# Designing a minibinder against a Bacillales class I SAM-dependent methyltransferase

Target sequence: MGGLTYIDFLAKFGVGGAHPGGIPLTKNMLTGENITKNTAILDAGCGTGQTTAYLSQQYNANVYGLELNPIMLEKAKTRFETLQLPIQLFQGSIEDIPFEDQTFDIILSESVLAFVNKPTALREFYRVLKSGGRLIANEMTINTKLSPLEEAEIKKFYGLDSLLLEEDWKRILETTGFQNIELQSQPQTMSQGNPAQEFNFSKNFEPELFDILNQHGNIVIKYHDILSYRTIFCTKL

Starting binder sequence: MEDDFEDEDQKEKIEKAIEELEKINKRLQKIQKKFRKFIKARDDDDDDDEIKKIIKEFKKLMSKFFKLMLELLKRV

This is the structural model for those sequences.
Amino acid sequence: MGGLTYIDFLAKFGVGGAHPGGIPLTKNMLTGENITKNTAILDAGCGTGQTTAYLSQQYNANVYGLELNPIMLEKAKTRFETLQLPIQLFQGSIEDIPFEDQTFDIILSESVLAFVNKPTALREFYRVLKSGGRLIANEMTINTKLSPLEEAEIKKFYGLDSLLLEEDWKRILETTGFQNIELQSQPQTMSQGNPAQEFNFSKNFEPELFDILNQHGNIVIKYHDILSYRTIFCTKL
Amino acid sequence: MEDDFEDEDQKEKIEKAIEELEKINKRLQKIQKKFRKFIKARDDDDDDDEIKKIIKEFKKLMSKFFKLMLELLKRV
């Protein structure tokens, strides 16, 4: 296996918009939110900063990025400097968010919760959200329960902590204290604009990263009727 | 519930998307082999044009891949 992970692939190829729907879905997810220049937004697990930059440019909001991976973080930093965006970027885990209680109006979480202890991360999201604050997420979700072998294969390949059904998401969000919980399957991504795939290749990357991409494709083909995602909307009252 | 009009149309879209993803996977395997070969033969005479061609083809395939993947993963 060479010791390379799916996260290594994303980081070294500098993949932006790797989550389903890309920026077009993110735009759609945010249409119901009242975002102004005074809105404090955390992009939790911001990767190379593609969505983070969009939030700053589109809304002129007070935008923060949190990312654990140092390769992704460096690429995000370069992007924000090049674009001259006033984004505050921090290195850290969403399981231990380096901000005080009740800091943010909105947390955006795109394809990051699958990799962590979800109760721990959601308690941190809840903690740093203001009263009335919103969690807006797009997260890997399974449509039907997996056999132990199927689950092990998928978790091992992606490096996932757990795979949740929609009902599991509702339960864990409620247990954390979130209210007004909505989960949706994403509407057609064939709306306006292609989910544009961005790449920012590291200067040195291993050819074995193409193996990871090929295996990713095989997993998607094999499990297409089980692997899915949900957009999640909920409120800290 | 057999043969709902939308169920049959959606099933056909899924089958076409799977077929196209399989084709993309095969092409990615060929690109990987080219890249391994090129890296193994790496010297001062690295052909920037060949690397650029590999990366260009890869970007095209990846765009199609993520579009098809999204189409598959939203079918529930």

Every structure and effect on binding here comes from a prediction model, so each is presumably a reasonable guess, but none has been measured.

## Asn25Tyr

What happens when tyrosine replaces Asn25 in the binder's first helix?

Prediction: A large loss of binding. Asn25 hydrogen-bonds to target Asn218, whereas the tyrosine variant cannot be placed reliably on the target. The ring may be too bulky for this polar spot. The starting design remains the template, the sequence on which the next variant is built.

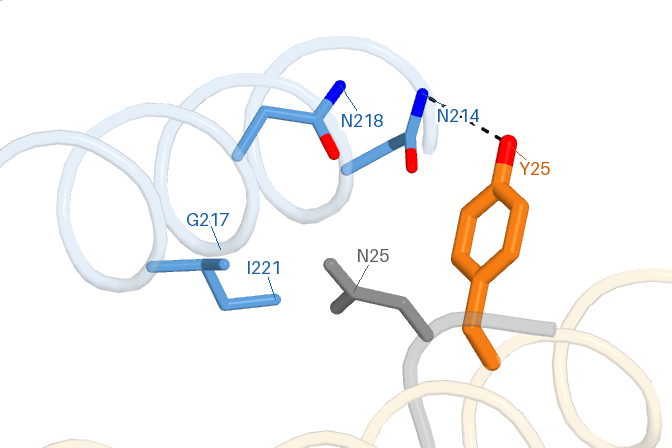
Asn25Tyr near target Asn214, Gly217, Asn218 and Ile221, with the old side chain gray, the new one orange and target residues blue. Only one of the repeated predictions is pictured each time, with dashes for its possible hydrogen bonds; the text counts only contacts that most of the models share.

## Ile18Leu + Leu28Phe

How do two hydrophobic swaps along the first helix fare?

Prediction: Binding is essentially unchanged. Leu18 keeps target Ile221 and adds His224, while Phe28 rests on target Leu213 as leucine did. In the second helix, binder Leu70 and Leu73 lose contacts, perhaps offsetting any benefit. Neither mutation is kept.

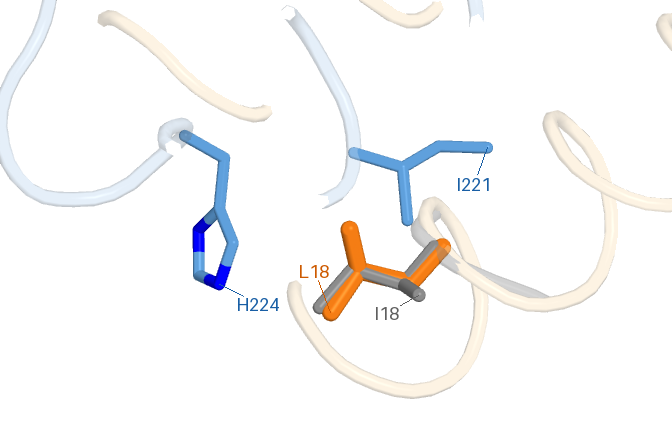
Ile18Leu beside target Ile221 and His224.

## Lys74Ser

What does serine do in place of Lys74, near the end of the second helix?

Prediction: A gain in binding. Lysine lies against target Gln188, while serine only grazes that residue and Pro20, Gln186 and Pro187. No firm new contact explains the result, though shedding a flexible, positively charged side chain may help. Ser74 enters the template.

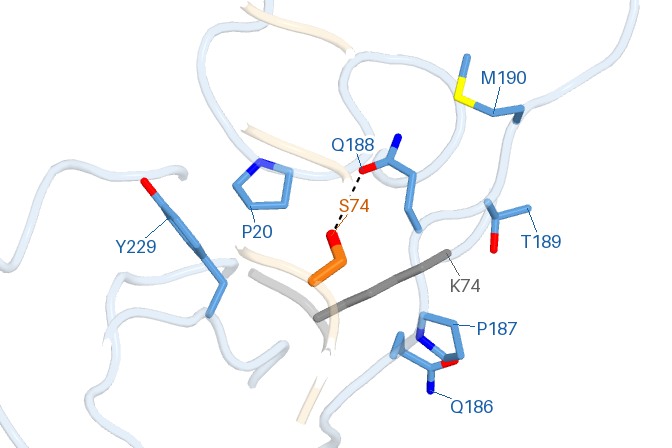
Lys74Ser with target Pro20, Gln186 through Met190, and Tyr229.

## Asn25Phe

How does phenylalanine fare at binder position 25?

Prediction: It weakens binding. The ring leans on target Asn214 and Asn218, but the hydrogen bond to Asn218 disappears, and binder Ile18 loses target Ile221. Together with the tyrosine result, this suggests that aromatic rings suit these amide neighbours poorly. Asn25 stays.

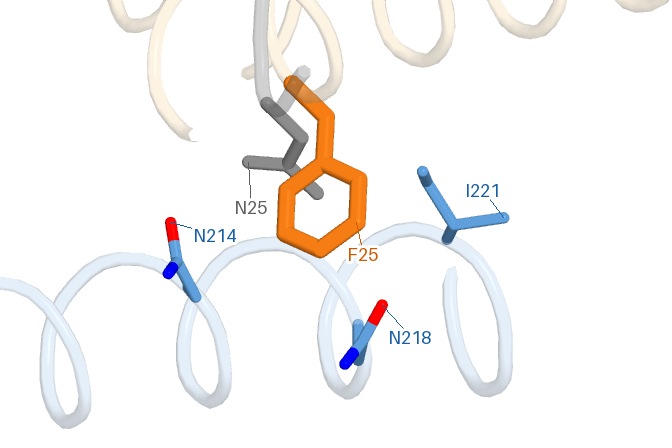
Asn25Phe among target Asn214, Asn218 and Ile221.

## Phe35Tyr

What follows from adding a hydroxyl to the ring of binder Phe35?

Prediction: Binding strengthens. Tyrosine retains the contacts with target Phe205 and Phe210, also meets Pro207, and hydrogen-bonds to the backbone of Phe205. Nearby, binder Ile31 now reaches Phe210. The likely advantage is a polar anchor added without sacrificing aromatic packing. The template takes Tyr35.

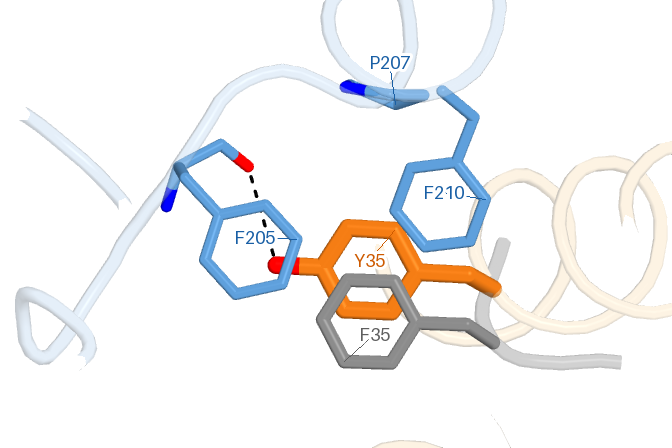
Phe35Tyr with target Phe205, Pro207 and Phe210.

## Ser74Glu + Val76Ala

What about an acid at position 74 and a smaller residue at the binder's tip?

Prediction: No appreciable change in binding. Glu74 settles against target Pro20 and Ser191, where serine made only glancing contacts. Ala76 skims target Asn143, as valine skimmed Gln188. Since this pair is tolerated, position 74 apparently need not be small. The template is unchanged.

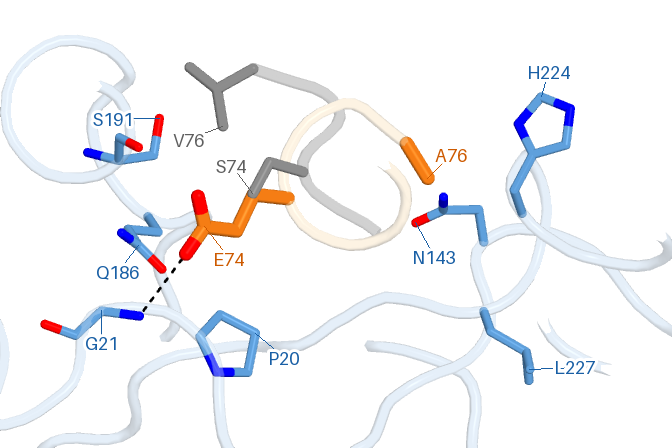
Ser74Glu + Val76Ala near target Pro20, Asn143, Gln186 and Ser191.

## Gln29His

Does histidine at position 29 of the first helix make a difference?

Prediction: Binding stays about level. Glutamine and histidine both just brush target Asn214, so the position seems peripheral. Gln29 is retained.

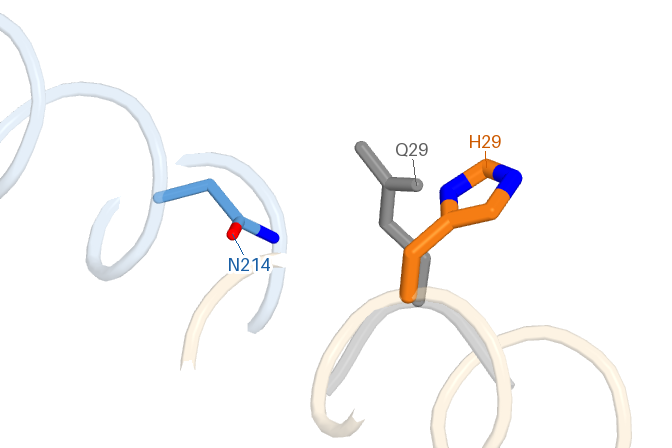
Gln29His beside target Asn214.

## Leu73Ile

What comes of moving the side-chain branch at binder position 73?

Prediction: Neither a gain nor a loss. Isoleucine keeps target Leu227 but exchanges Val220 for Tyr229, plausibly an even trade of nonpolar surfaces. The template keeps leucine.

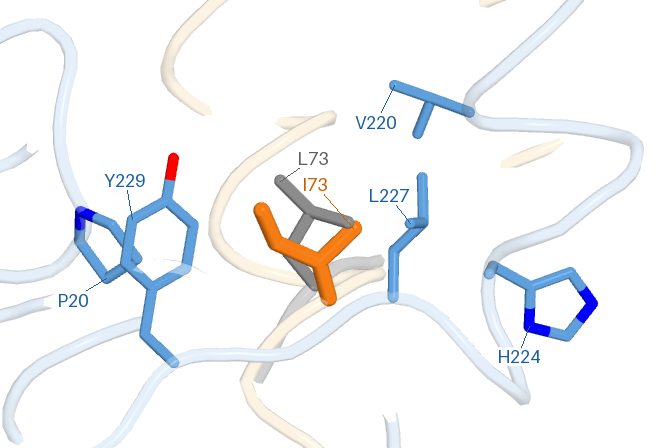
Leu73Ile with target Val220, Leu227 and Tyr229.

## Leu70Ser + Val76Asn

How does the binder's C-terminal end respond when two hydrophobic residues become polar?

Prediction: The pair strengthens binding. Ser70 preserves leucine's contact with target Pro20 and adds a hydrogen bond to the Gly21 backbone. Valine hardly met the target, but Asn76 nestles against Asn143 and Asp225 and hydrogen-bonds to the backbone of His224, Asp225 and Leu227. Its own backbone bonds to target Arg230.

Exposed backbone groups are natural partners for small polar side chains, which may explain the gain, although the credit cannot be divided between the mutations. Both join the template.

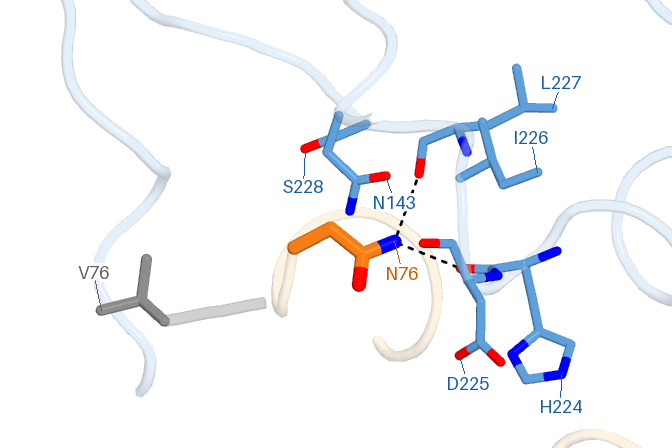
Val76Asn near target Asn143 and His224 through Ser228, with the old binder laid onto the new pose.

## Asn25Gln

What if the amide at binder position 25 extends one carbon farther?

Prediction: A gain in binding. Glutamine keeps the hydrogen bond to target Asn218, and its side chain now bonds to both the side chain and backbone of Asn214. Unlike the aromatic replacements, it offers extra reach with a flexible amide, which probably suits these asparagines. Gln25 is carried forward.

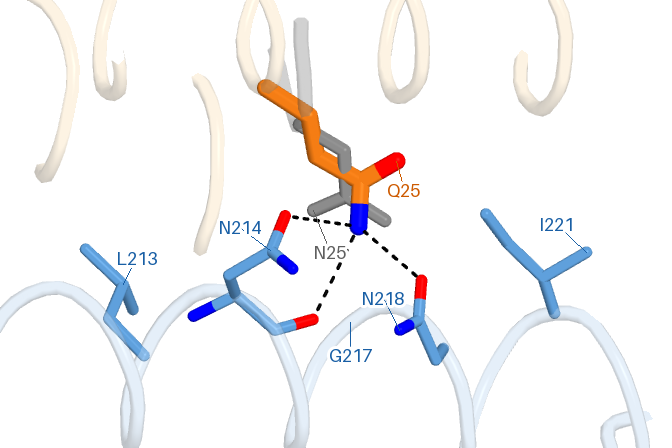
Asn25Gln with target Leu213, Asn214, Gly217, Asn218 and Ile221.

## Gln29Asp + Met69Gln

What results from placing an acid in the first helix and an amide in the second?

Prediction: Binding is much the same. Asp29 forms a hydrogen bond to target Asn214, while binder Gln25 loses one to that residue. Gln69 replaces methionine's packing against target His216 and Val220 with hydrogen bonds to His216 and the Ala18 backbone. These exchanges may cancel, and neither mutation is adopted.

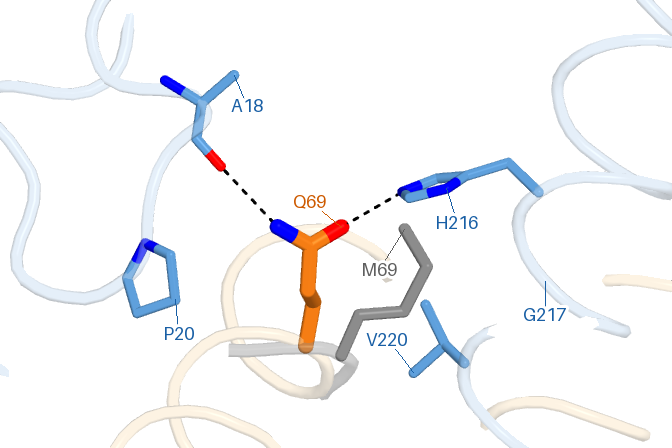
Met69Gln near target Ala18, His216 and Val220.

## Leu73Tyr

How does a large aromatic side chain do at binder position 73?

Prediction: It makes little difference to binding. Tyrosine keeps target Pro20, Val220 and Leu227 and spreads onto His224, Ser228 and Tyr229. However, binder Met69 loses target His216 and binder Leu72 loses Val220, so the wider coverage may come at its neighbours' expense. Leu73 remains.

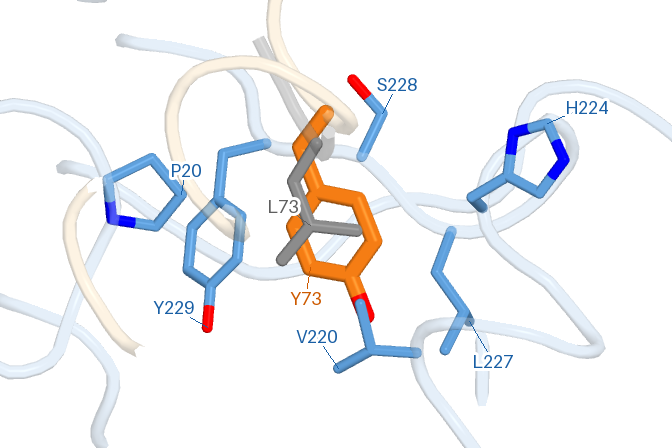
Leu73Tyr among target Pro20, Val220, His224 and Leu227 through Tyr229.

## Met69Gln

What does glutamine at binder position 69 do on its own?

Prediction: No net effect on binding. It again trades methionine's packing for hydrogen bonds to target His216 and the Ala18 backbone. Binder Gln25 again loses a bond to target Asn214, so that loss does not require Asp29. New hydrogen bonds may bring little when other contacts give way. The template keeps Met69.

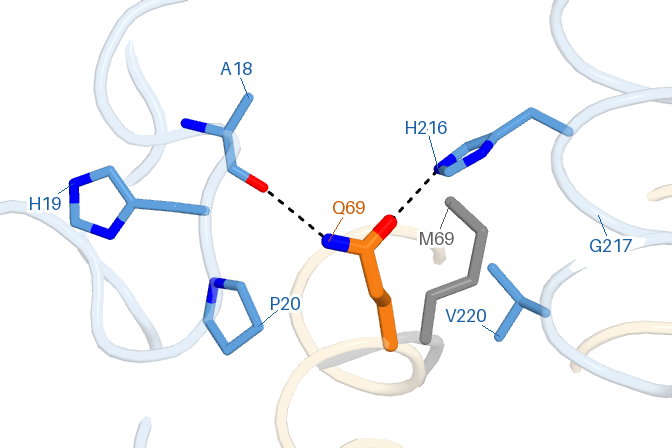
Met69Gln with target Ala18, His19, Pro20, His216 and Val220.

## Lys67Ser

What is the effect of serine in place of Lys67 in the second helix?

Prediction: Binding holds steady. Neither residue makes lasting contact with the target, which suggests that removing a lysine is not helpful everywhere. The mutation is set aside.

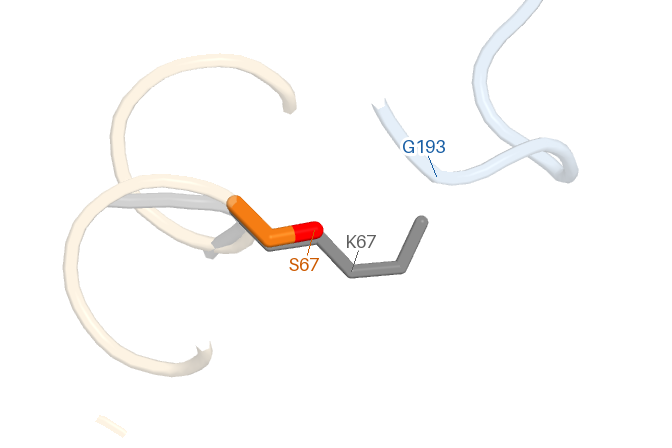
Lys67Ser with target Gly193.

## Leu28Ile

And isoleucine at binder position 28?

Prediction: A neutral result for binding. Leucine rests on target Leu213, and isoleucine additionally reaches Phe210 and Asn214. Meanwhile, binder Gln25 swaps a side-chain hydrogen bond to Asn214 for one from its own backbone. The broader contact brings no evident benefit, and Leu28 stays.

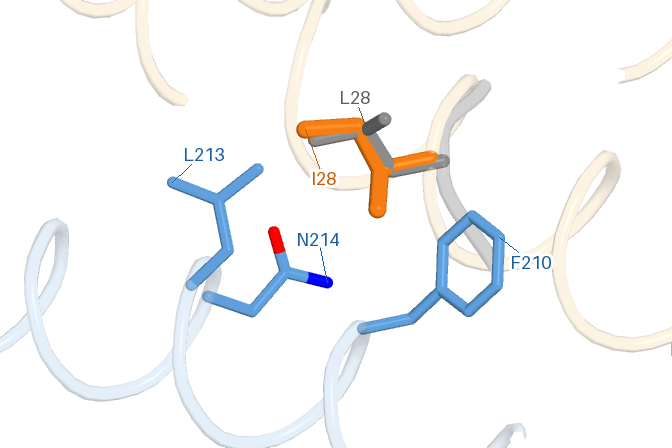
Leu28Ile against target Phe210, Leu213 and Asn214.

## Met69His

How does histidine compare with methionine at binder position 69?

Prediction: The two bind about equally. Histidine holds target Val220 but loses His216, and binder Leu72 and Leu73 slip off Val220. Added contacts along the first helix, including binder Ile18 with target His224, may compensate. Met69 is retained.

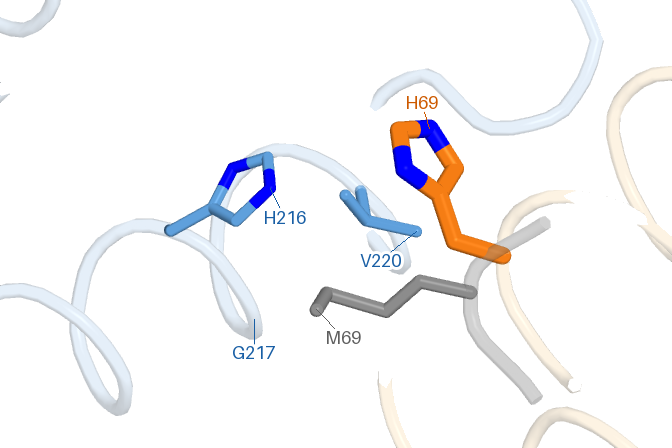
Met69His near target His216, Gly217 and Val220.

## Ile14Leu + Leu72Arg

What happens with leucine at binder position 14 and arginine at 72?

Prediction: A loss of binding. Leu14 touches target His224 just as isoleucine did. Arg72 gives up leucine's contact with target Val220 and finds no stable partner, while neighbouring Leu73 loses target Pro20 and Leu227. A charge beside this nonpolar patch is the likelier cause, but neither mutation is tested alone. Both are dropped.

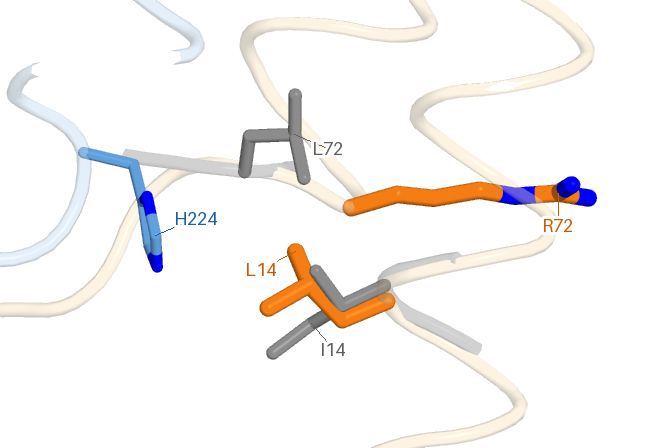
Ile14Leu + Leu72Arg with target His224, the old binder laid onto the new pose.

## Glu71Phe

What does a phenyl ring do in place of binder Glu71?

Prediction: Binding scarcely moves. Glutamate has no persistent partner on the target, and phenylalanine merely skims Ser191, probably burying too little surface to matter. Glu71 stays.

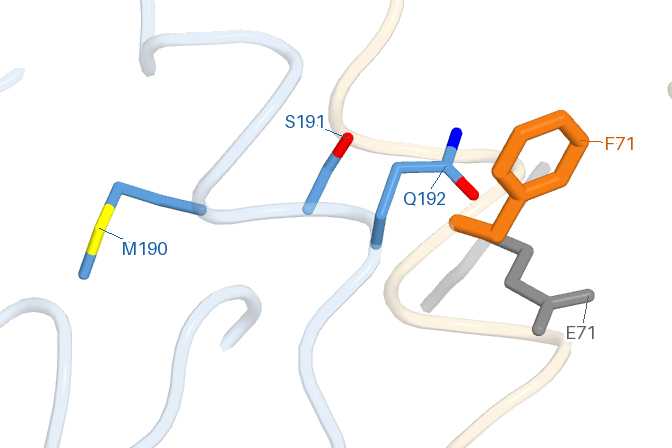
Glu71Phe near target Met190, Ser191 and Gln192.

## The resulting design

The best design carries Asn25Gln + Phe35Tyr + Leu70Ser + Lys74Ser + Val76Asn. It has a confidently modelled interface and a large predicted gain in binding over the start.

Final binder sequence: MEDDFEDEDQKEKIEKAIEELEKIQKRLQKIQKKYRKFIKARDDDDDDDEIKKIIKEFKKLMSKFFKLMSELLSRN

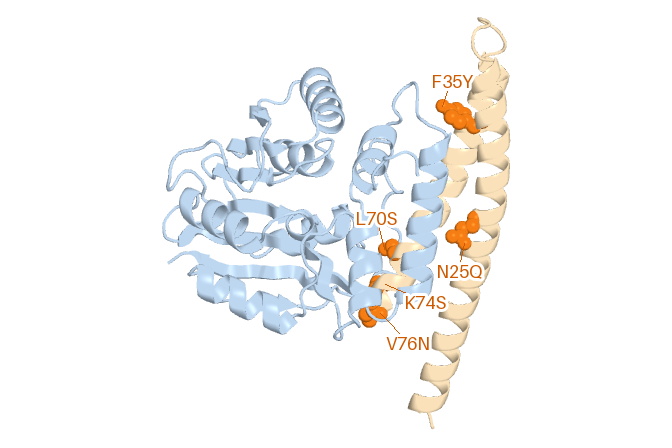
The whole final complex, with the target pale blue, the binder pale orange and side chains that differ from the start as orange spheres.

## What does this target want from a binder?

The predictions favor a hydrophobic core bordered by well-placed hydrogen bonds. Binder Ile55, Phe58, Met62 and Phe66 cover an aromatic surface that includes target Phe9, Phe13, Phe199, Phe201 and Phe205. Binder Ile18, Leu21, Leu28, Ile31 and Phe65 line the target helix bearing Phe210, Leu213 and Ile221, and binder Arg36 forms a salt bridge with target Glu208. Most of these positions are never varied, so their importance is inferred from contacts.

Among the tested binder positions, the predictions favor glutamine at 25, facing target Asn214 and Asn218, and tyrosine at 35, combining ring packing with a bond to the target backbone. They also favor serine over lysine at 74, and Ser70 together with Asn76. Positions 28 and 73 accept several hydrophobic or aromatic shapes, while 29, 67, 69 and 71 tolerate the replacements tried.

The modelled results argue against aromatic rings at 25 and, less certainly, against replacing Leu72 with arginine beside target Val220. Extra contacts alone often bring no predicted gain, particularly when neighbouring residues lose theirs.